Side-chain replacements in a minibinder against a Streptomyces protein

The target is a polymerase nucleotidyl transferase domain-containing protein from Streptomyces.

Target sequence: MSDLMSVSFGPMPLLTDALAGLEGVHRAYICGSWAARYNGEPGPPPADVDVLAVGDPDADALFDLAEEASRRLRRVVNVHRVSAEGWEARTDDPFLTSVRERPLVQLNLDLEAQ

Starting minibinder, 81 residues: SLRAEVEALARELERVIRRADALPDEEEQERLLRAAYAEVFSRESPMVIFELQKELMRIGSRYPNVKRLSFRISQELAAAQ

In silico complex, binder last:
Amino acid sequence: MSDLMSVSFGPMPLLTDALAGLEGVHRAYICGSWAARYNGEPGPPPADVDVLAVGDPDADALFDLAEEASRRLRRVVNVHRVSAEGWEARTDDPFLTSVRERPLVQLNLDLEAQ
Amino acid sequence: SLRAEVEALARELERVIRRADALPDEEEQERLLRAAYAEVFSRESPMVIFELQKELMRIGSRYPNVKRLSFRISQELAAAQ
Repeated sequence: MSDLMSVSFGPMPLLTDALAGLEGVHRAYICGSWAARYNGEPGPPPADVDVLAVGDPDADALFDLAEEASRRLRRVVNVHRVSAEGWEARTDDPFLTSVRERPLVQLNLDLEAQ
Repeated sequence: SLRAEVEALARELERVIRRADALPDEEEQERLLRAAYAEVFSRESPMVIFELQKELMRIGSRYPNVKRLSFRISQELAAAQ
């Protein structure tokens, strides 16, 4: 539906490109209110963009990514690193369980590797 | 409430961030921040920590000498849970 364009797709291409260029990121998702709106849950327009980076990227590189993305999107971009082991193991970790129970939008990092 | 709890923790940690920002030595800045962040991150729920990290990023923009260090420490401590 054309009104889905009101939930900006701008974060997805920008973040996909940035994260695909970052060593150590195996998977990445947008979560939080942006992902909820993208998946059709009602609520206010998202004020920020929450990114989950699965892997072991360098924290300084993540900081630079978040700063630059925030500048380009004119929105706060929050980036959270999660270990691949924790994410893949699907353990009883209460934090990862709560994240997986909410909407996630996976960023296809393979498109940028082409 | 979750929001009220997160805001209170952020105010508590901002006092430490401000002190660290004023220090000339990065090793001492890191020691101060890591001690305070570890104490909070060790006792709070994962959801509180997730929301707190967002507030710490917002606060960090006001403290240029330590914003990168604050981010690094928060990511390291959150991942250790």

All structures and effects on binding described here are computed predictions, not measurements.

Round 1. Q: M47, on binder helix 3, only grazes target S98. If we introduce M47E, should we expect the binder to improve?
A: Yes, an improvement is expected, and M47E is kept. E47 rests against target F95, joining binder P46 and F50. No salt bridge appears, so the gain may come from fuller packing around that ring.

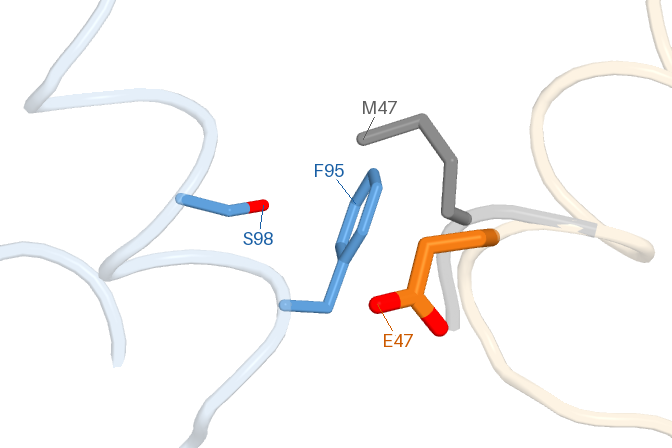
M47E beside target F95 and S98, with the old side chain gray, the new one orange and target residues blue. Here and below, any dashes link polar atoms that lie close in one sampled model; the text goes by what most predictions agree on, which may be fewer bonds.

Round 2. Q: F50, also on binder helix 3, lies against target H80 and F95. Is there any binding benefit from F50Y?
A: Neither benefit nor harm is predicted, so F50 stays. Tyrosine keeps both contacts, which suggests that the aromatic ring does the work and the hydroxyl adds little.

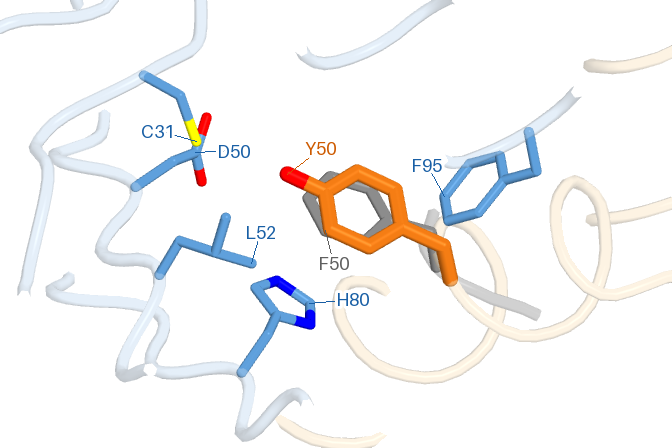
F50Y among target C31, D50, L52, H80 and F95.

Round 3. Q: Binder R18 and E30, on helices 1 and 2, make no lasting target contact, while Q53 on helix 3 brushes target H80. Is R18E+E30R+Q53E favourable or unfavourable for binding?
A: Unfavourable, by prediction, and the set is dropped. Binder E53 hydrogen-bonds to target H80 and binder F71 reaches target V79, while the other new side chains stay off the interface. These added contacts do not explain the decline.

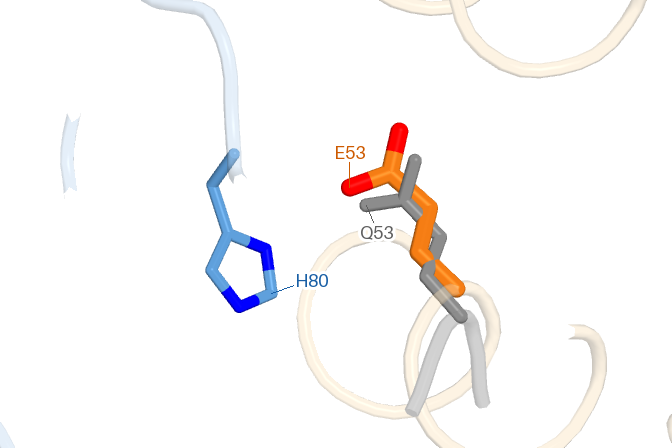
Q53E beside target H80.

Round 4. Q: Binder F50 covers target H80 and F95. Binder K54, on helix 3, forms a salt bridge with target D50 and touches N78. Binder F71, on helix 4, meets target L62 and F63. What would you anticipate from F50D+K54Q+F71L?
A: A large predicted decline, so none is kept. The binder can no longer be placed reliably on the target. Losing two aromatic rings and a positive charge plausibly undermines both helices' contacts, though the individual costs cannot be separated.

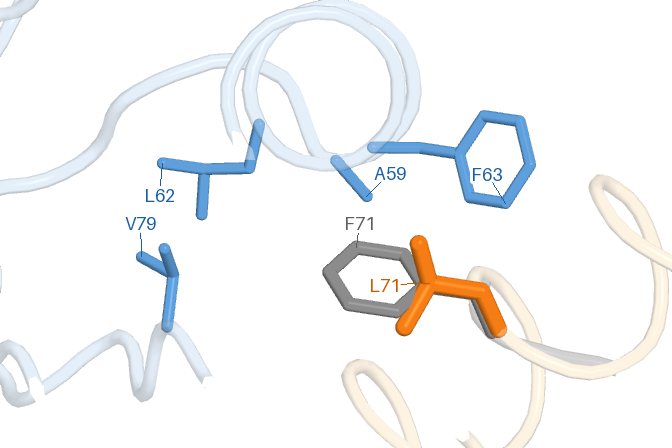
F71L overlaid on the earlier pose, near target A59, L62, F63 and V79.

Round 5. Q: Binder P46 leans on target F95, and binder F71 on target L62 and F63. R68, on binder helix 4, forms salt bridges with target D60 and D64, hydrogen-bonds to the D60 backbone and touches F63. Does binding rise after P46F+R68K+F71K?
A: No, it is predicted to fall steeply, and we discard the set. The modelled arrangement is too uncertain to show contacts. Lysine at 71 would bring charge to a hydrophobic patch, and lysine at 68 may not reproduce arginine's spread of hydrogen bonds.

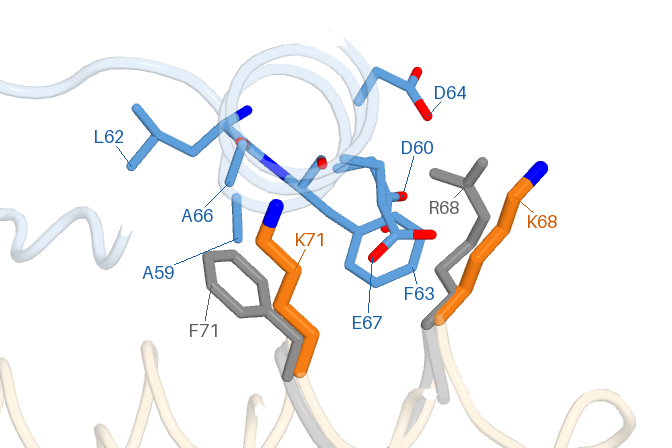
R68K+F71K overlaid on the earlier pose, near target D60, L62, F63 and D64.

Round 6. Q: Binder F50 sits on target H80 and F95, and binder Q53 just reaches H80. R72, on binder helix 4, touches target A59 and pairs with D60. Is F50E+Q53R+R72T affinity-enhancing, affinity-reducing or neutral?
A: Strongly affinity-reducing in the prediction, and it is not kept. No dependable bound structure emerges. As in round 4, an acid replaces the ring at binder position 50, a plausible cause, although losing the R72 salt bridge could also matter.

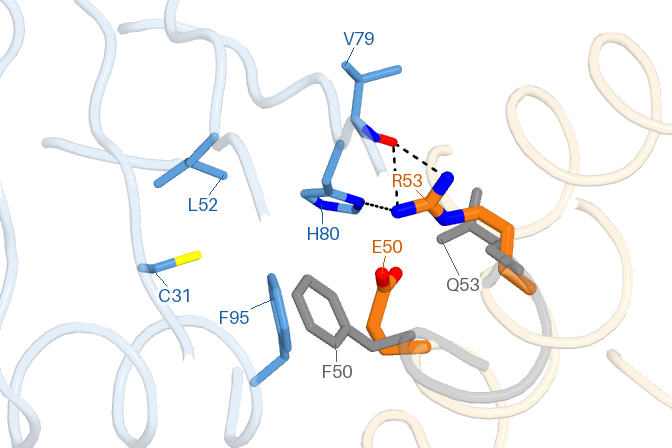
F50E+Q53R with target C31, L52, V79, H80 and F95.

Round 7. Q: A78, late in binder helix 4, has no regular partner on the target. Should we expect A78L to improve the binder?
A: No, expect a decline, so alanine stays for this round. Leucine finds no steady partner either, and binder E47 loses its packing against target F95. That loss may contribute, but how it follows from a change on another helix is unclear.

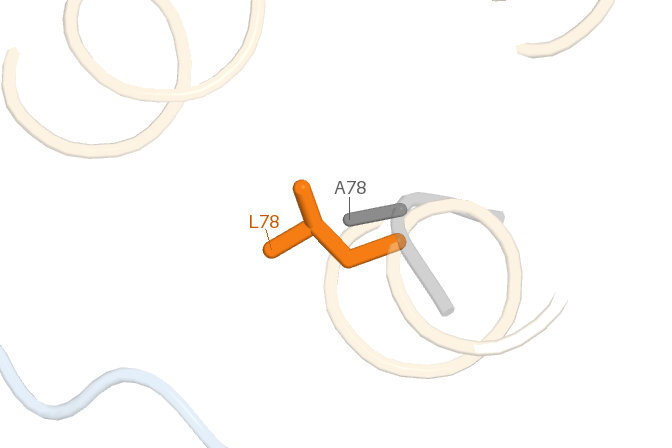
A78L, with no target residue close enough to draw.

Round 8. Q: Binder R18, on helix 1, lies outside the interface. Does R18E alone bring any binding benefit?
A: No benefit and no harm are predicted, and the best design so far is unchanged. Glutamate also stays clear of the target, probably the reason the charge reversal is tolerated.

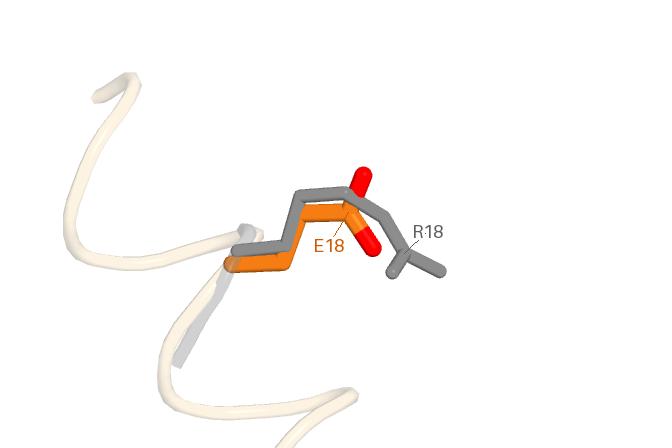
R18E, with no target residue in drawing range.

Round 9. Q: Neither E30 on binder helix 2 nor S74 on helix 4 holds a contact with the target. Would you call E30R+S74T favourable or unfavourable for binding?
A: Favourable, as computed, and both join M47E in the best design so far. Neither new residue engages the target. Binder Q75, however, gives up its hydrogen bond to the target V79 backbone, gains a backbone hydrogen bond to target R81 and settles against A59 and R81. Threonine might reposition its neighbour Q75, but neither replacement can take sole credit.

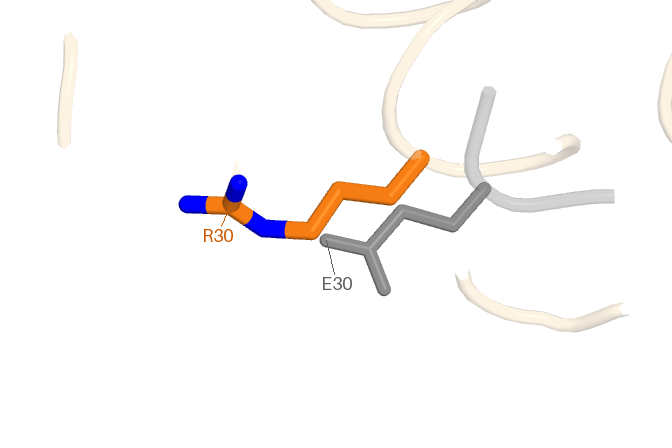
E30R, with no target residue near enough to show.

Round 10. Q: Binder K54 lies against target D50 and N78, forming a salt bridge with the aspartate. If you tried K54R, what would you anticipate for binding?
A: A predicted decline, so lysine remains. Arginine preserves those contacts and adds a salt bridge to target D48, so the contacts offer no clear explanation. Perhaps its bulkier head fits this site less comfortably.

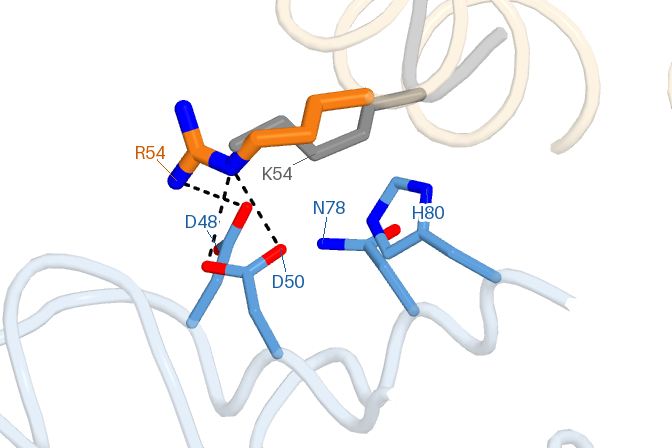
K54R among target D48, D50, N78 and H80.

Round 11. Q: Binder K54 pairs with target D50, binder M57 on helix 3 now rests on target F63, and binder R68 bridges target D60 and D64. Does binding rise with K54L+M57V+R68Q?
A: No, modelled binding drops sharply, and the set is discarded. The binder's placement becomes uncertain. Removing positive charge from both helices probably leaves the target's aspartates short of partners, and valine may be too short to reach target F63.

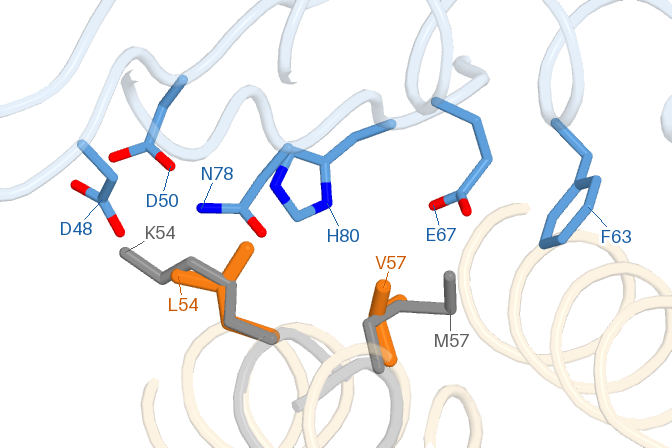
K54L+M57V overlaid on the earlier pose, near target D50, F63, N78 and H80.

Round 12. Q: Binder M57 touches target F63, binder F71 covers target L62 and F63, and the binder's terminal Q81 has no steady partner. How would you classify M57R+F71Y+Q81E: affinity-enhancing, affinity-reducing or neutral?
A: It is predicted to reduce affinity greatly and is not kept. Binder R57 trades packing on target F63 for a salt bridge to target E67. Binder Y71 keeps the ring's contacts and hydrogen-bonds to the target V79 backbone, while binder E81 stays free. The new polar bonds may not repay the cost of shedding water beside a hydrophobic patch.

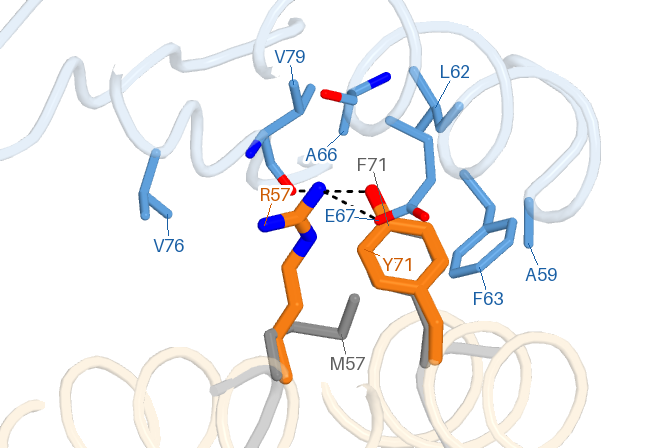
M57R+F71Y with target L62, F63, E67 and V79.

Round 13. Q: Binder R18 is off the interface, and binder Q53 skims target H80. If we introduce R18E+Q53E, should we expect an improvement?
A: No, a decline is expected, and neither is kept. Binder E18 makes no steady contact, E53 again hydrogen-bonds to target H80, and binder Q75 loses its packing against target R81. R18E alone looks neutral in round 8, so Q53E or the combination may be responsible in this setting.

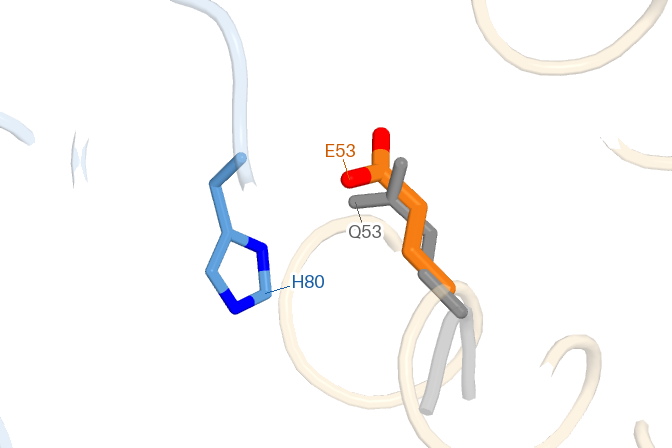
Q53E next to target H80.

Round 14. Q: Binder F50 meets target H80 and F95. On binder helix 4, K67 and R68 both touch target F63, with K67 pairing with target E67, and R68 with target D60 and D64. Any binding benefit from F50W+K67I+R68E?
A: None. It is a large predicted liability and is dropped. The complex has no trustworthy geometry. Isoleucine cannot form a salt bridge, glutamate at 68 would likely repel the target's aspartates, and tryptophan may crowd its site.

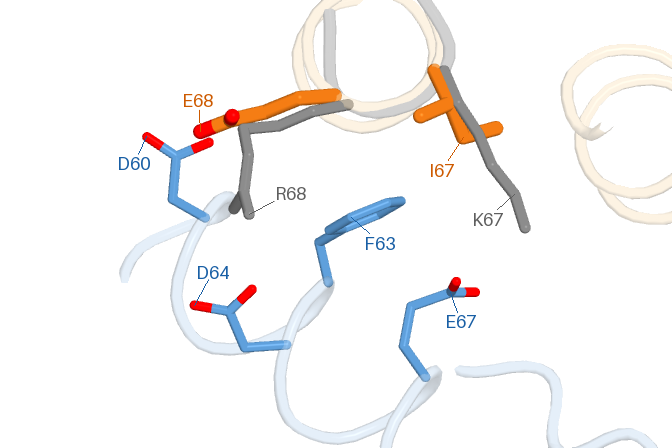
K67I+R68E overlaid on the earlier pose, near target D60, F63, D64 and E67.

Round 15. Q: Binder F50 contacts target H80 and F95, while binder K54 pairs with target D50 and leans on N78. Is F50Y+K54Q favourable or unfavourable for binding?
A: Strongly unfavourable in the prediction, so both original residues stay. Binder Y50 retains the ring's contacts, but Q54 has no salt bridge and only grazes target D50 and N78. Binder M57 picks up a contact with target N78. Since F50Y alone looks neutral in round 2, losing lysine's charge is the likeliest cause.

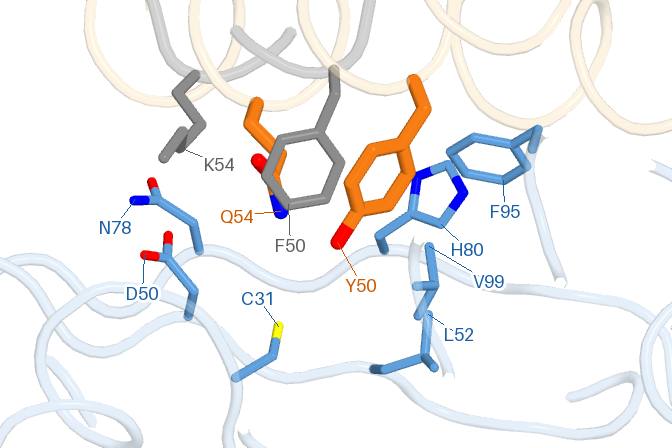
F50Y+K54Q with target D50, N78, H80 and F95.

Round 16. Q: R15 on binder helix 1 and S70 on helix 4 both lack lasting target contacts. What outcome for binding would you anticipate from R15P+S70A?
A: A computed decline, and the pair is set aside. Neither new residue engages the target, so any cause is probably indirect. Proline lacks the backbone NH that a helix uses for hydrogen bonding and may disturb the fold, though S70A cannot be excluded.

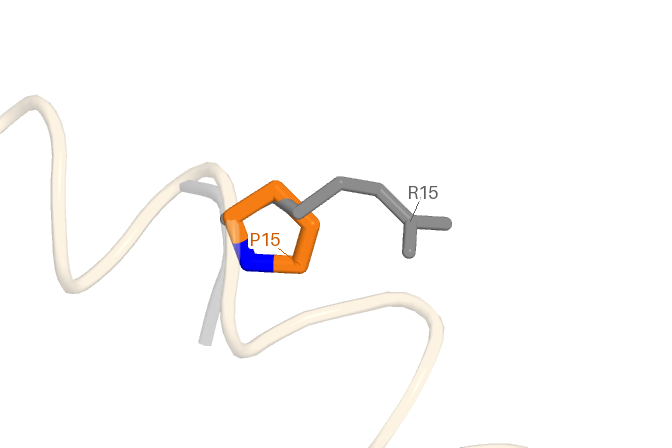
R15P, with no target residue close enough to appear.

Round 17. Q: Binder Q53 lightly touches target H80, while binder S61 on helix 3 and A78 on helix 4 have no steady partners. Does binding rise after Q53E+S61N+A78L?
A: Yes, it is predicted to rise, and all three are kept. Binder E53 both hydrogen-bonds to target H80 and packs against it. Binder N61 stays free, and L78 brushes target R81. Binder F71 gains contact with target A59, while Q75 loses its backbone hydrogen bond and packing with target R81. Q53E appears in two earlier declines and A78L declines alone, so the benefit seems to depend on context, with no single replacement shown to be responsible.

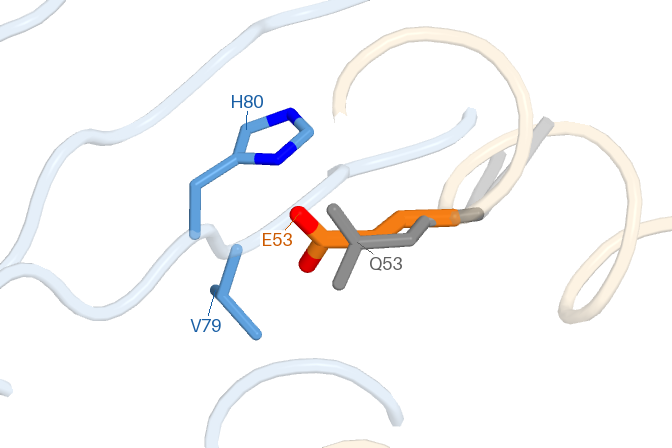
Q53E with target V79 and H80.

The best design overall comes from round 17. It carries E30R+M47E+Q53E+S61N+S74T+A78L and is predicted to bind far better than the starting design.

Final sequence: SLRAEVEALARELERVIRRADALPDEEEQRRLLRAAYAEVFSRESPEVIFELEKELMRIGNRYPNVKRLSFRITQELLAAQ

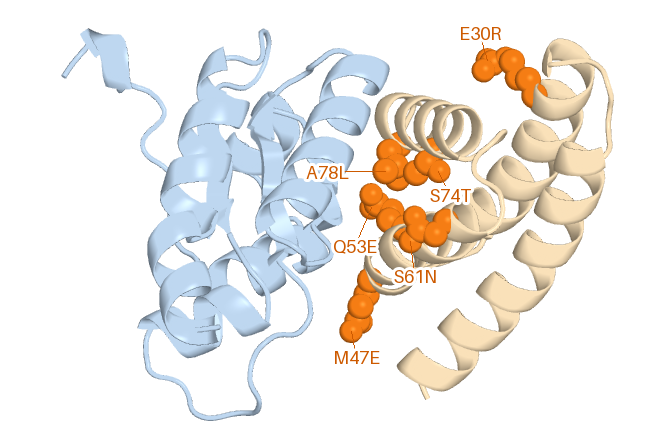
The final complex, with the target pale blue, the binder pale orange and side chains that differ from the start as orange spheres.

What does this target want from a binder? On binder helix 3, the predictions favour an aromatic ring at 50, phenylalanine or tyrosine, against target H80 and F95, with binder P46 and E47 also meeting F95. They favour lysine at 54 opposite target D50, even over arginine. Glutamate at 53 can engage target H80, but accompanies a gain only alongside S61N and A78L.

Around target F63, the predictions favour nonpolar packing from binder M57 and F71, the latter also covering target A59, L62 and V79, with binder Q75 beside A59. Positive side chains on helix 4 match the surrounding acids: binder K67 with target E67, binder R68 with target D60 and D64, and binder R72 with target D60.

The predictions disfavour combinations that strip those positive charges or put charged groups at binder positions 50, 57 or 71, and they suggest caution with proline inside helix 1. An extra hydrogen bond or salt bridge does not ensure a predicted gain, so each replacement needs judging in the sequence that will carry it.